Shaping a nanobody against a cyclic nucleotide-binding protein

The surface this nanobody covers is a largely hydrophobic patch on a cyclic nucleotide-binding domain-containing protein from Cyanobacteriota, formed by the start of the chain and helices from both ends of the sequence. Every structure and every effect on binding described here comes from computation, not experiment.

Target sequence: MLEPAETVKIFQKQPTIKKFSSGQTIFTDGEVGDCMYGILSGEVELYVDGKVVETIHAGDVFGMGALVVPEQTRASTAIAKTDSELAILDRRGFLFAVQETPMFALLVMRSYSERLRTLKRSI

Starting nanobody: QVQLQESGGGLVQAGGSLRLSCKASGITFSNIIMTWYRQAPGKERELVALIAVRGYAATVDSVKGRFTISRDNVQNTVYLEMNNLKPEDTAVYYCNAQDYLRLVDYWGQGTQVTVSS

In the binder's CDR3 loop, Q98 and D105 hydrogen-bond to the backbone of target L2 and M1 respectively, while Y100 lies against target P102, M103 and L106. In CDR2, A52 meets target E100, and Y56 covers target F11, F96 and E100. Binder I33 in CDR1 rests on target T101 and M103, and binder L47 and A58 both reach target I10.

We begin with V104->I. This variant versus the starting design: they are predicted to bind about the same. Either side chain at this CDR3 position only grazes target M1, so the extra carbon probably has little to do. V104 stays.

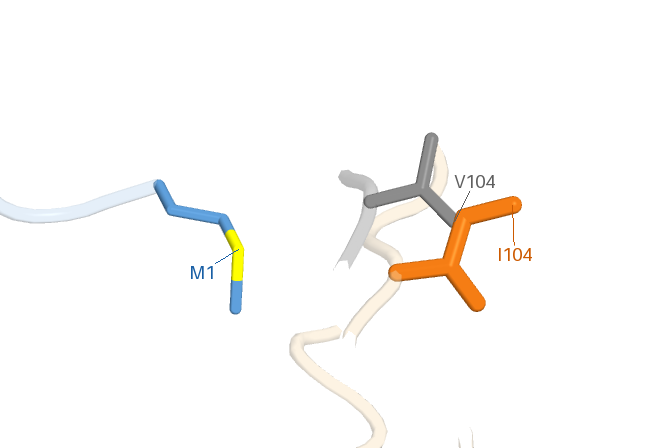
V104->I beside target M1, with the old side chain gray, the new one orange and the target blue. In every panel, a dashed line is a polar contact in that particular model; the discussion ignores those that don't recur across predictions.

With Y56->R, predicted binding weakens. The tyrosine lies against target F11, F96 and E100, whereas the arginine variant cannot be placed reliably. Arginine might seem a partner for the glutamate, but the phenylalanines probably prefer an uncharged neighbor. Y56 stays.

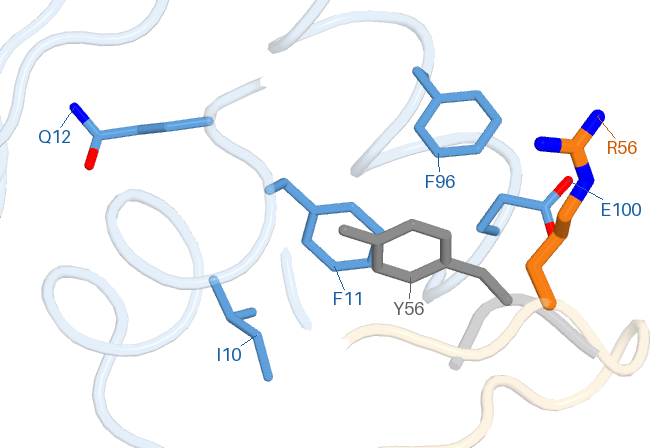
Y56->R among target I10, F11, Q12, F96 and E100.

As a result of Q98->E, predicted affinity is gained. The glutamate keeps the hydrogen bond to the target L2 backbone and the contact with target M1, though it packs less against L2. A charged acceptor may make that bond stronger. We carry E98 forward.

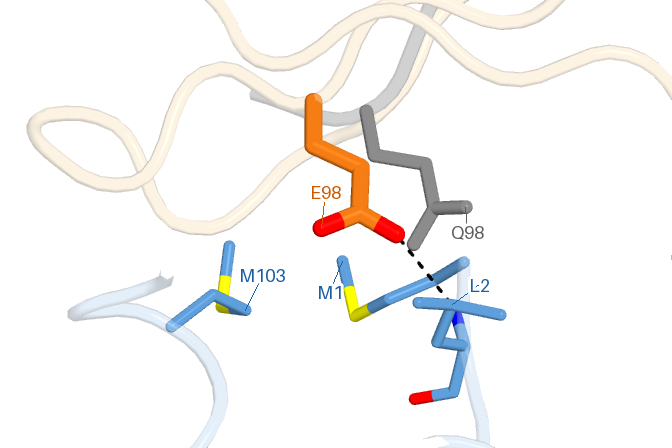
Q98->E with target M1, L2 and M103.

If D99->V is tested, it is expected to come out about level with the best design so far. Both residues at this CDR3 position merely brush target M103. Binder R54 gains contact with target E100 to no evident benefit, and we keep D99.

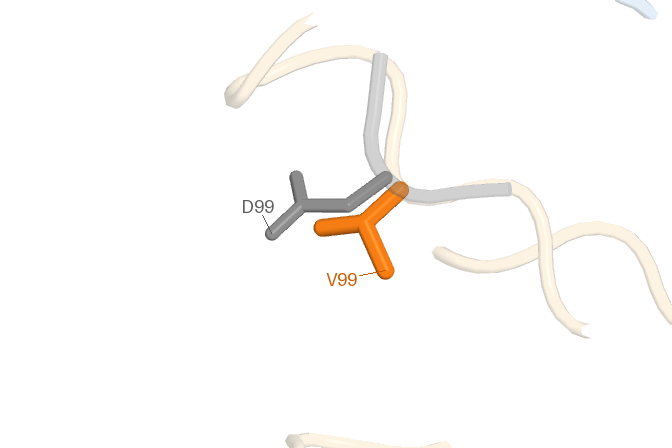
D99->V, with no target residue near enough to draw.

The model says I33->K + E98->L + L103->S greatly weakens the interface. No dependable bound arrangement emerges. The variant puts a charge beside target T101, removes the acceptor for the target L2 backbone, and takes a CDR3 leucine off target M103 and L106. Any of these could hurt, and none is kept.

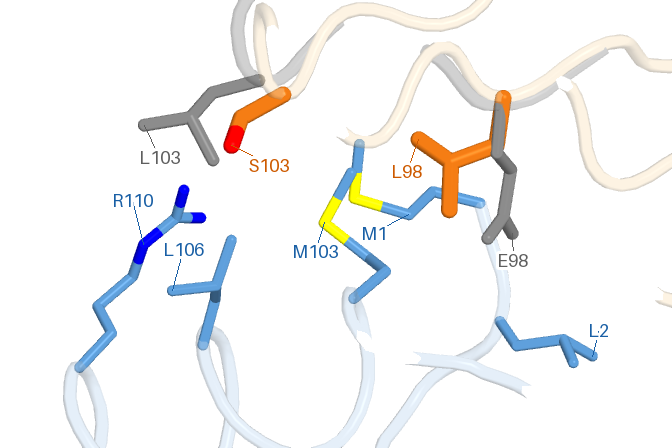
L103->S + E98->L laid onto the earlier design's pose, with target M1, L2, M103, L106 and R110.

D105->F yields a binder predicted to grip far less firmly than the best design so far. Aspartate hydrogen-bonds to the target M1 backbone, which a phenyl ring cannot do, and the binder's placement becomes uncertain. This suggests that D105 is a polar anchor, and it stays.

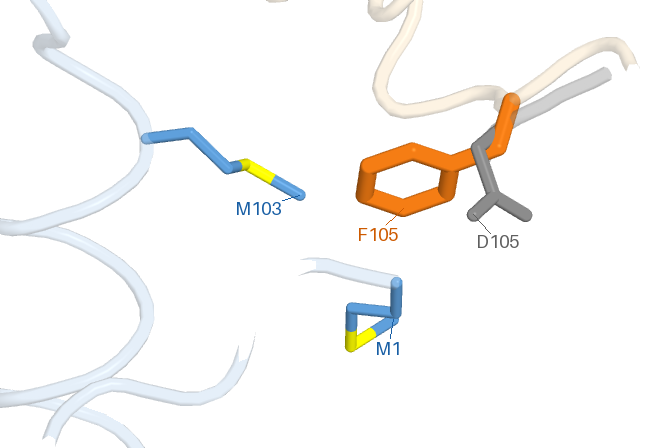
D105->F with target M1 and M103.

The L103->I variant versus the best design so far: the variant is predicted to bind tighter. Both isomers sit against target M103 and L106, so the contacts do not explain the gain, though a different branch point may alter the fit. I103 is carried forward.

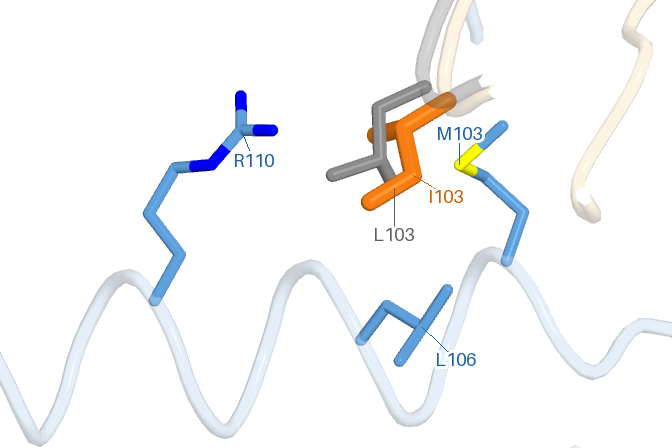
L103->I with target M103, L106 and R110.

With N96->M + Y100->E, modelled binding weakens sharply. Binder N96 in CDR3 hardly reaches target M1, while binder Y100 covers target P102 and M103, and the variant has no clear way to sit. A charge on that nonpolar surface is a plausible cause, but the replacements are not separated. Both are dropped.

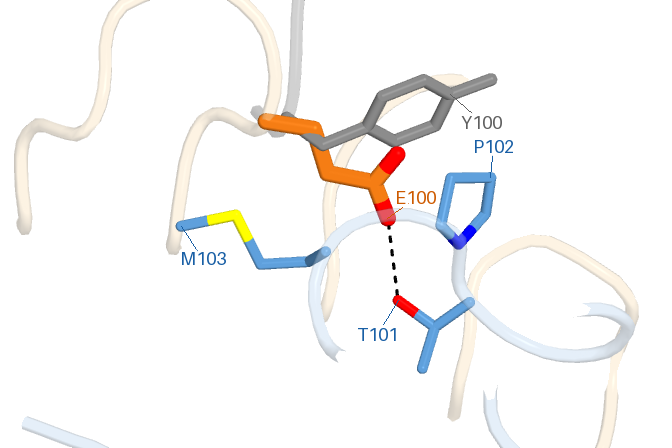
Binder Y100->E with target T101, P102 and M103.

As a result of I33->L + A52->S + Y56->A, predicted affinity is neither appreciably gained nor lost. Binder L33 still meets target T101, and S52 adds a hydrogen bond to target E100. However, binder A56 cannot reach target F11, and binder I103 leaves target M103. Gains and losses may cancel, and the best design so far stands.

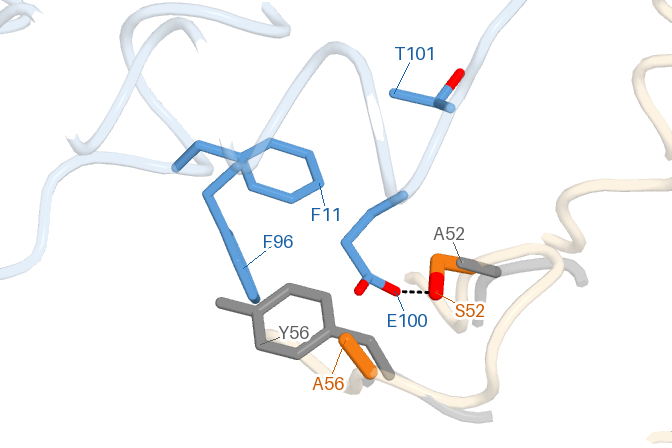
Y56->A + A52->S with target F11, F96, E100 and T101.

If E98->I is tested, it is expected to fall far behind the best design so far. An isoleucine side chain cannot accept the hydrogen bond from the target L2 backbone, and no trustworthy complex results. Although the target side chains here are greasy, the backbone apparently needs a polar partner. E98 stays.

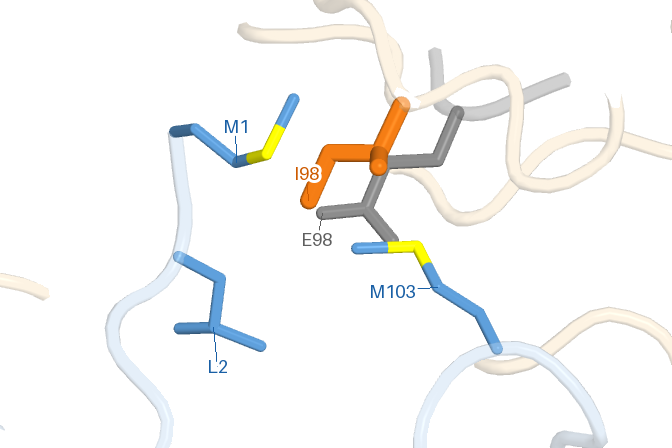
E98->I with target M1, L2 and M103.

The model says A52->R + Y100->W severely weakens the interface. Both replacements add bulk where the binder already touches, the first at target E100 and the second at target P102 and M103. Crowding is possible, but with the binding geometry unresolved we cannot blame either alone. Neither is kept.

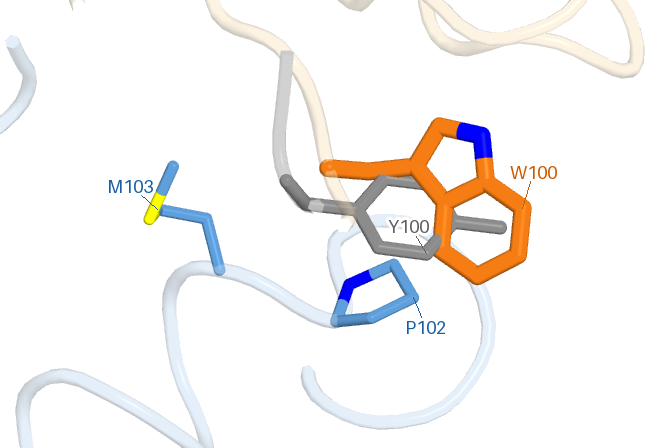
Y100->W laid onto the earlier design's pose, with target P102 and M103.

V53->I + Y56->F yields a binder predicted to grip more firmly than the best design so far. Where V53 only skims target E100, I53 presses against target E100 and P102 and forms a backbone-to-backbone hydrogen bond with E100. Binder F56 keeps the ring's contacts, and both it and binder R54 gain backbone hydrogen bonds to target E100. CDR2 seems to settle around that glutamate, although binder A58 and I103 lose touch with target I10 and M103 respectively. Both replacements go forward, sharing the credit.

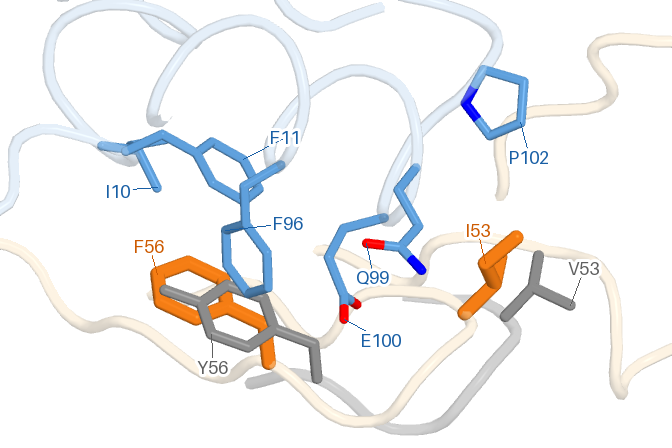
V53->I + Y56->F with target I10, F11, F96, Q99, E100 and P102.

The Y100->R variant versus the best design so far: the variant is predicted to bind much more weakly. Arginine gives up the tyrosine's hold on target P102 and M103 and finds no lasting partner. Binder I53 also loses target E100 and P102, and new contacts elsewhere do not compensate. This nonpolar spot appears to reject charge, so Y100 stays.

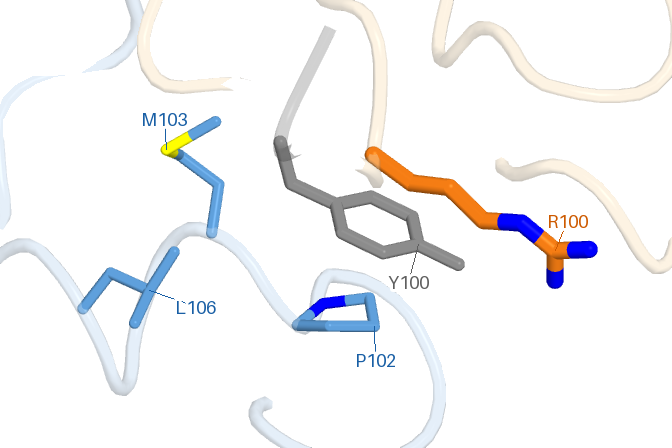
Y100->R with target P102, M103 and L106.

With A52->N, computed binding weakens greatly. Yet the asparagine hydrogen-bonds to both the backbone and side chain of target E100, and binder R54 gains a salt bridge there. Meanwhile binder I53 loses its backbone bond and its packing. The larger residue probably disturbs the seating of CDR2, a reminder that added hydrogen bonds can cost more than they bring. A52 stays.

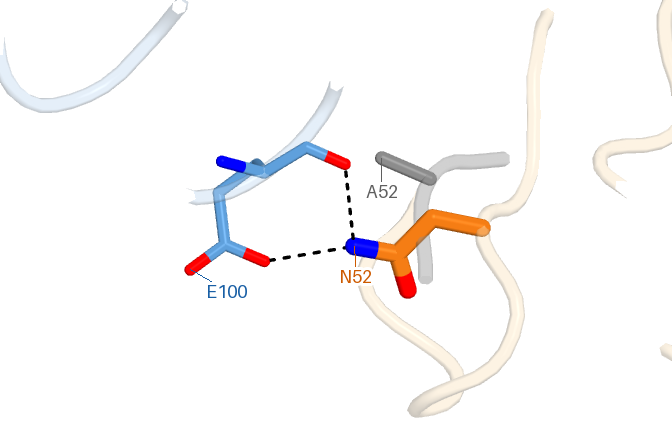
A52->N with target E100.

As a result of R54->E + D105->E, predicted affinity is lost. Binder E105 preserves the aspartate's contacts with target M1. Binder E54 keeps its backbone bond to target E100 but leaves target Q99, and binder I53 stops packing against E100. Repulsion between glutamates is plausible, though the longer side chain at binder position 105 may also matter. Neither replacement is kept.

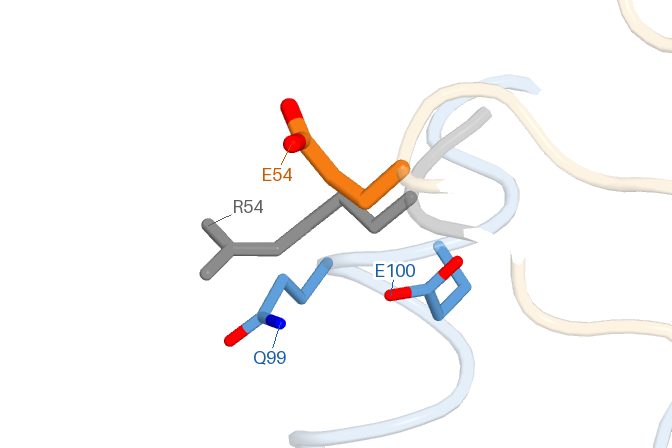
R54->E with target Q99 and E100.

If L50->R + E98->R + I103->L is tested, it is expected to trail the best design so far by a wide margin. No reliable placement is found. One arginine enters CDR2 near hydrophobic target I10, the other removes the acceptor for the target L2 backbone, and leucine returns beside target L106. Their effects cannot be untangled, and all are dropped.

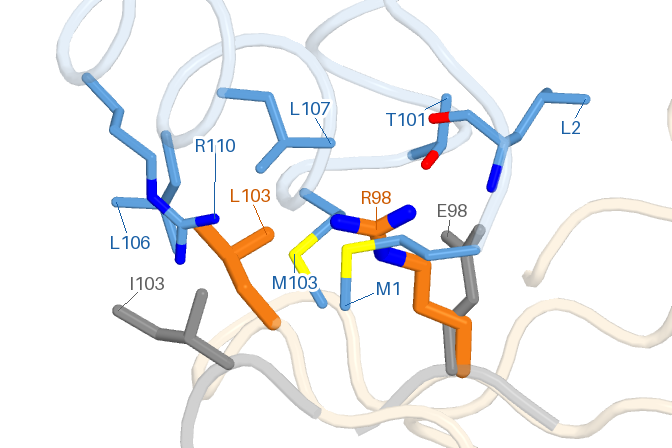
E98->R + I103->L laid onto the earlier design's pose, with target residues including M1, L2, M103 and L106.

The model says I33->A + A52->G strengthens the interface. Binder A33 still reaches target T101, while G52 only brushes target E100. The new contacts lie elsewhere: binder L50 meets target F11 and T101, and binder A58 regains target I10. Trimming these side chains may let their neighbors approach more closely. Both replacements are carried forward.

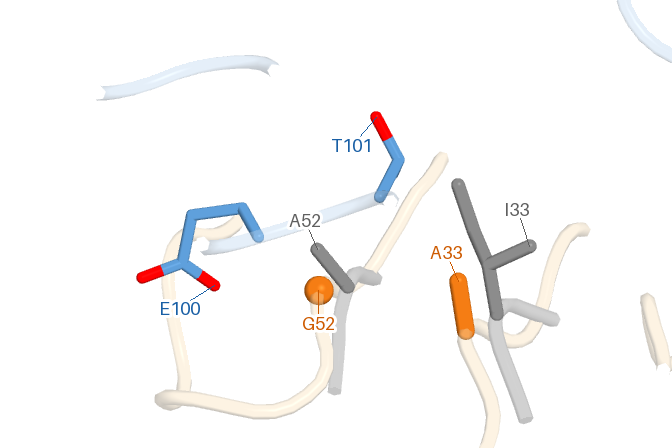
I33->A + A52->G with target E100 and T101.

V104->R yields a binder predicted to grip about as firmly as the best design so far. Like valine, arginine scarcely touches target M1 and M103, and new contacts from binder T35 and L50 to target L2 bring no clear gain. The position seems peripheral enough to tolerate even a charge. V104 stays.

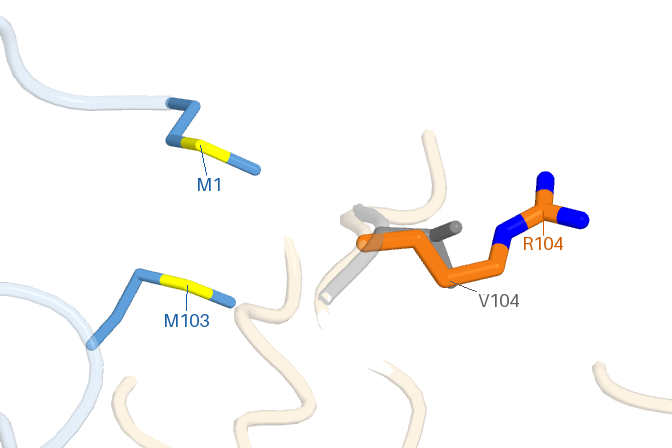
V104->R with target M1 and M103.

The I32->S + Y100->A + I103->L variant versus the best design so far: the variant is predicted to bind tighter. Binder position 32 in CDR1 has no persistent contact either way, A100 still meets target P102 and M103, and binder L103 still meets target L106. Binder L50 gains target L2 as A58 loses target I10. These contacts do not explain the improvement, and isoleucine fares better than leucine when position 103 changes alone, so we keep the set without crediting any one member.

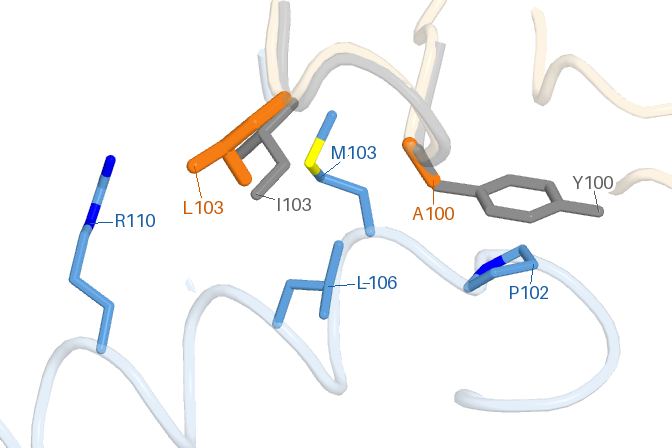
Y100->A + I103->L with target P102, M103, L106 and R110.

This last variant is the best overall, predicted to bind far better than the start. It carries I32->S + I33->A + A52->G + V53->I + Y56->F + Q98->E + Y100->A, with binder position 103 back at leucine.

Final nanobody: QVQLQESGGGLVQAGGSLRLSCKASGITFSNSAMTWYRQAPGKERELVALIGIRGFAATVDSVKGRFTISRDNVQNTVYLEMNNLKPEDTAVYYCNAEDALRLVDYWGQGTQVTVSS

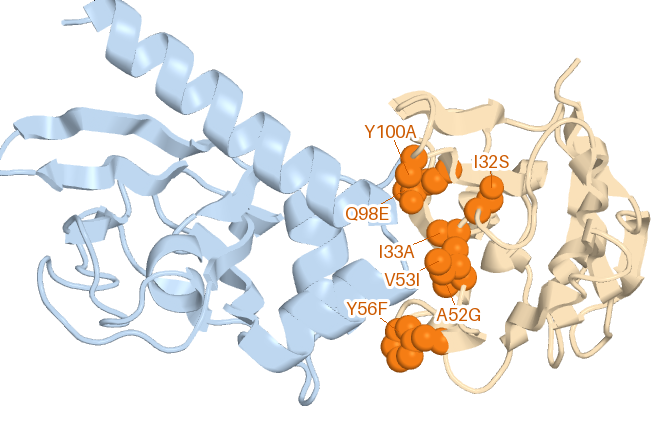
The final complex, with the target pale blue, the binder pale orange and side chains that differ from the start as orange spheres.

The predictions favor polar anchors at the start of the target chain: glutamate at binder position 98 for the L2 backbone, and aspartate at 105 for the M1 backbone. They also favor a CDR2 that holds target E100 through backbone hydrogen bonds. In the best combination, binder positions 33 and 52 are small, 53 is isoleucine, 54 remains arginine, and 56 offers a phenyl ring to target F11 and F96. Target P102, M103 and L106 suit uncharged packing partners: alanine or tyrosine at binder position 100, and leucine or isoleucine at 103. Binder L47 and L50 add nonpolar cover over target L2.

Binder positions 99 and 104 tolerate the replacements tried. What the predictions warn against is a hydrophobic side chain at 98 or 105, arginine at 56, a charge at 100, and bulk at 52, even when that bulk brings new hydrogen bonds.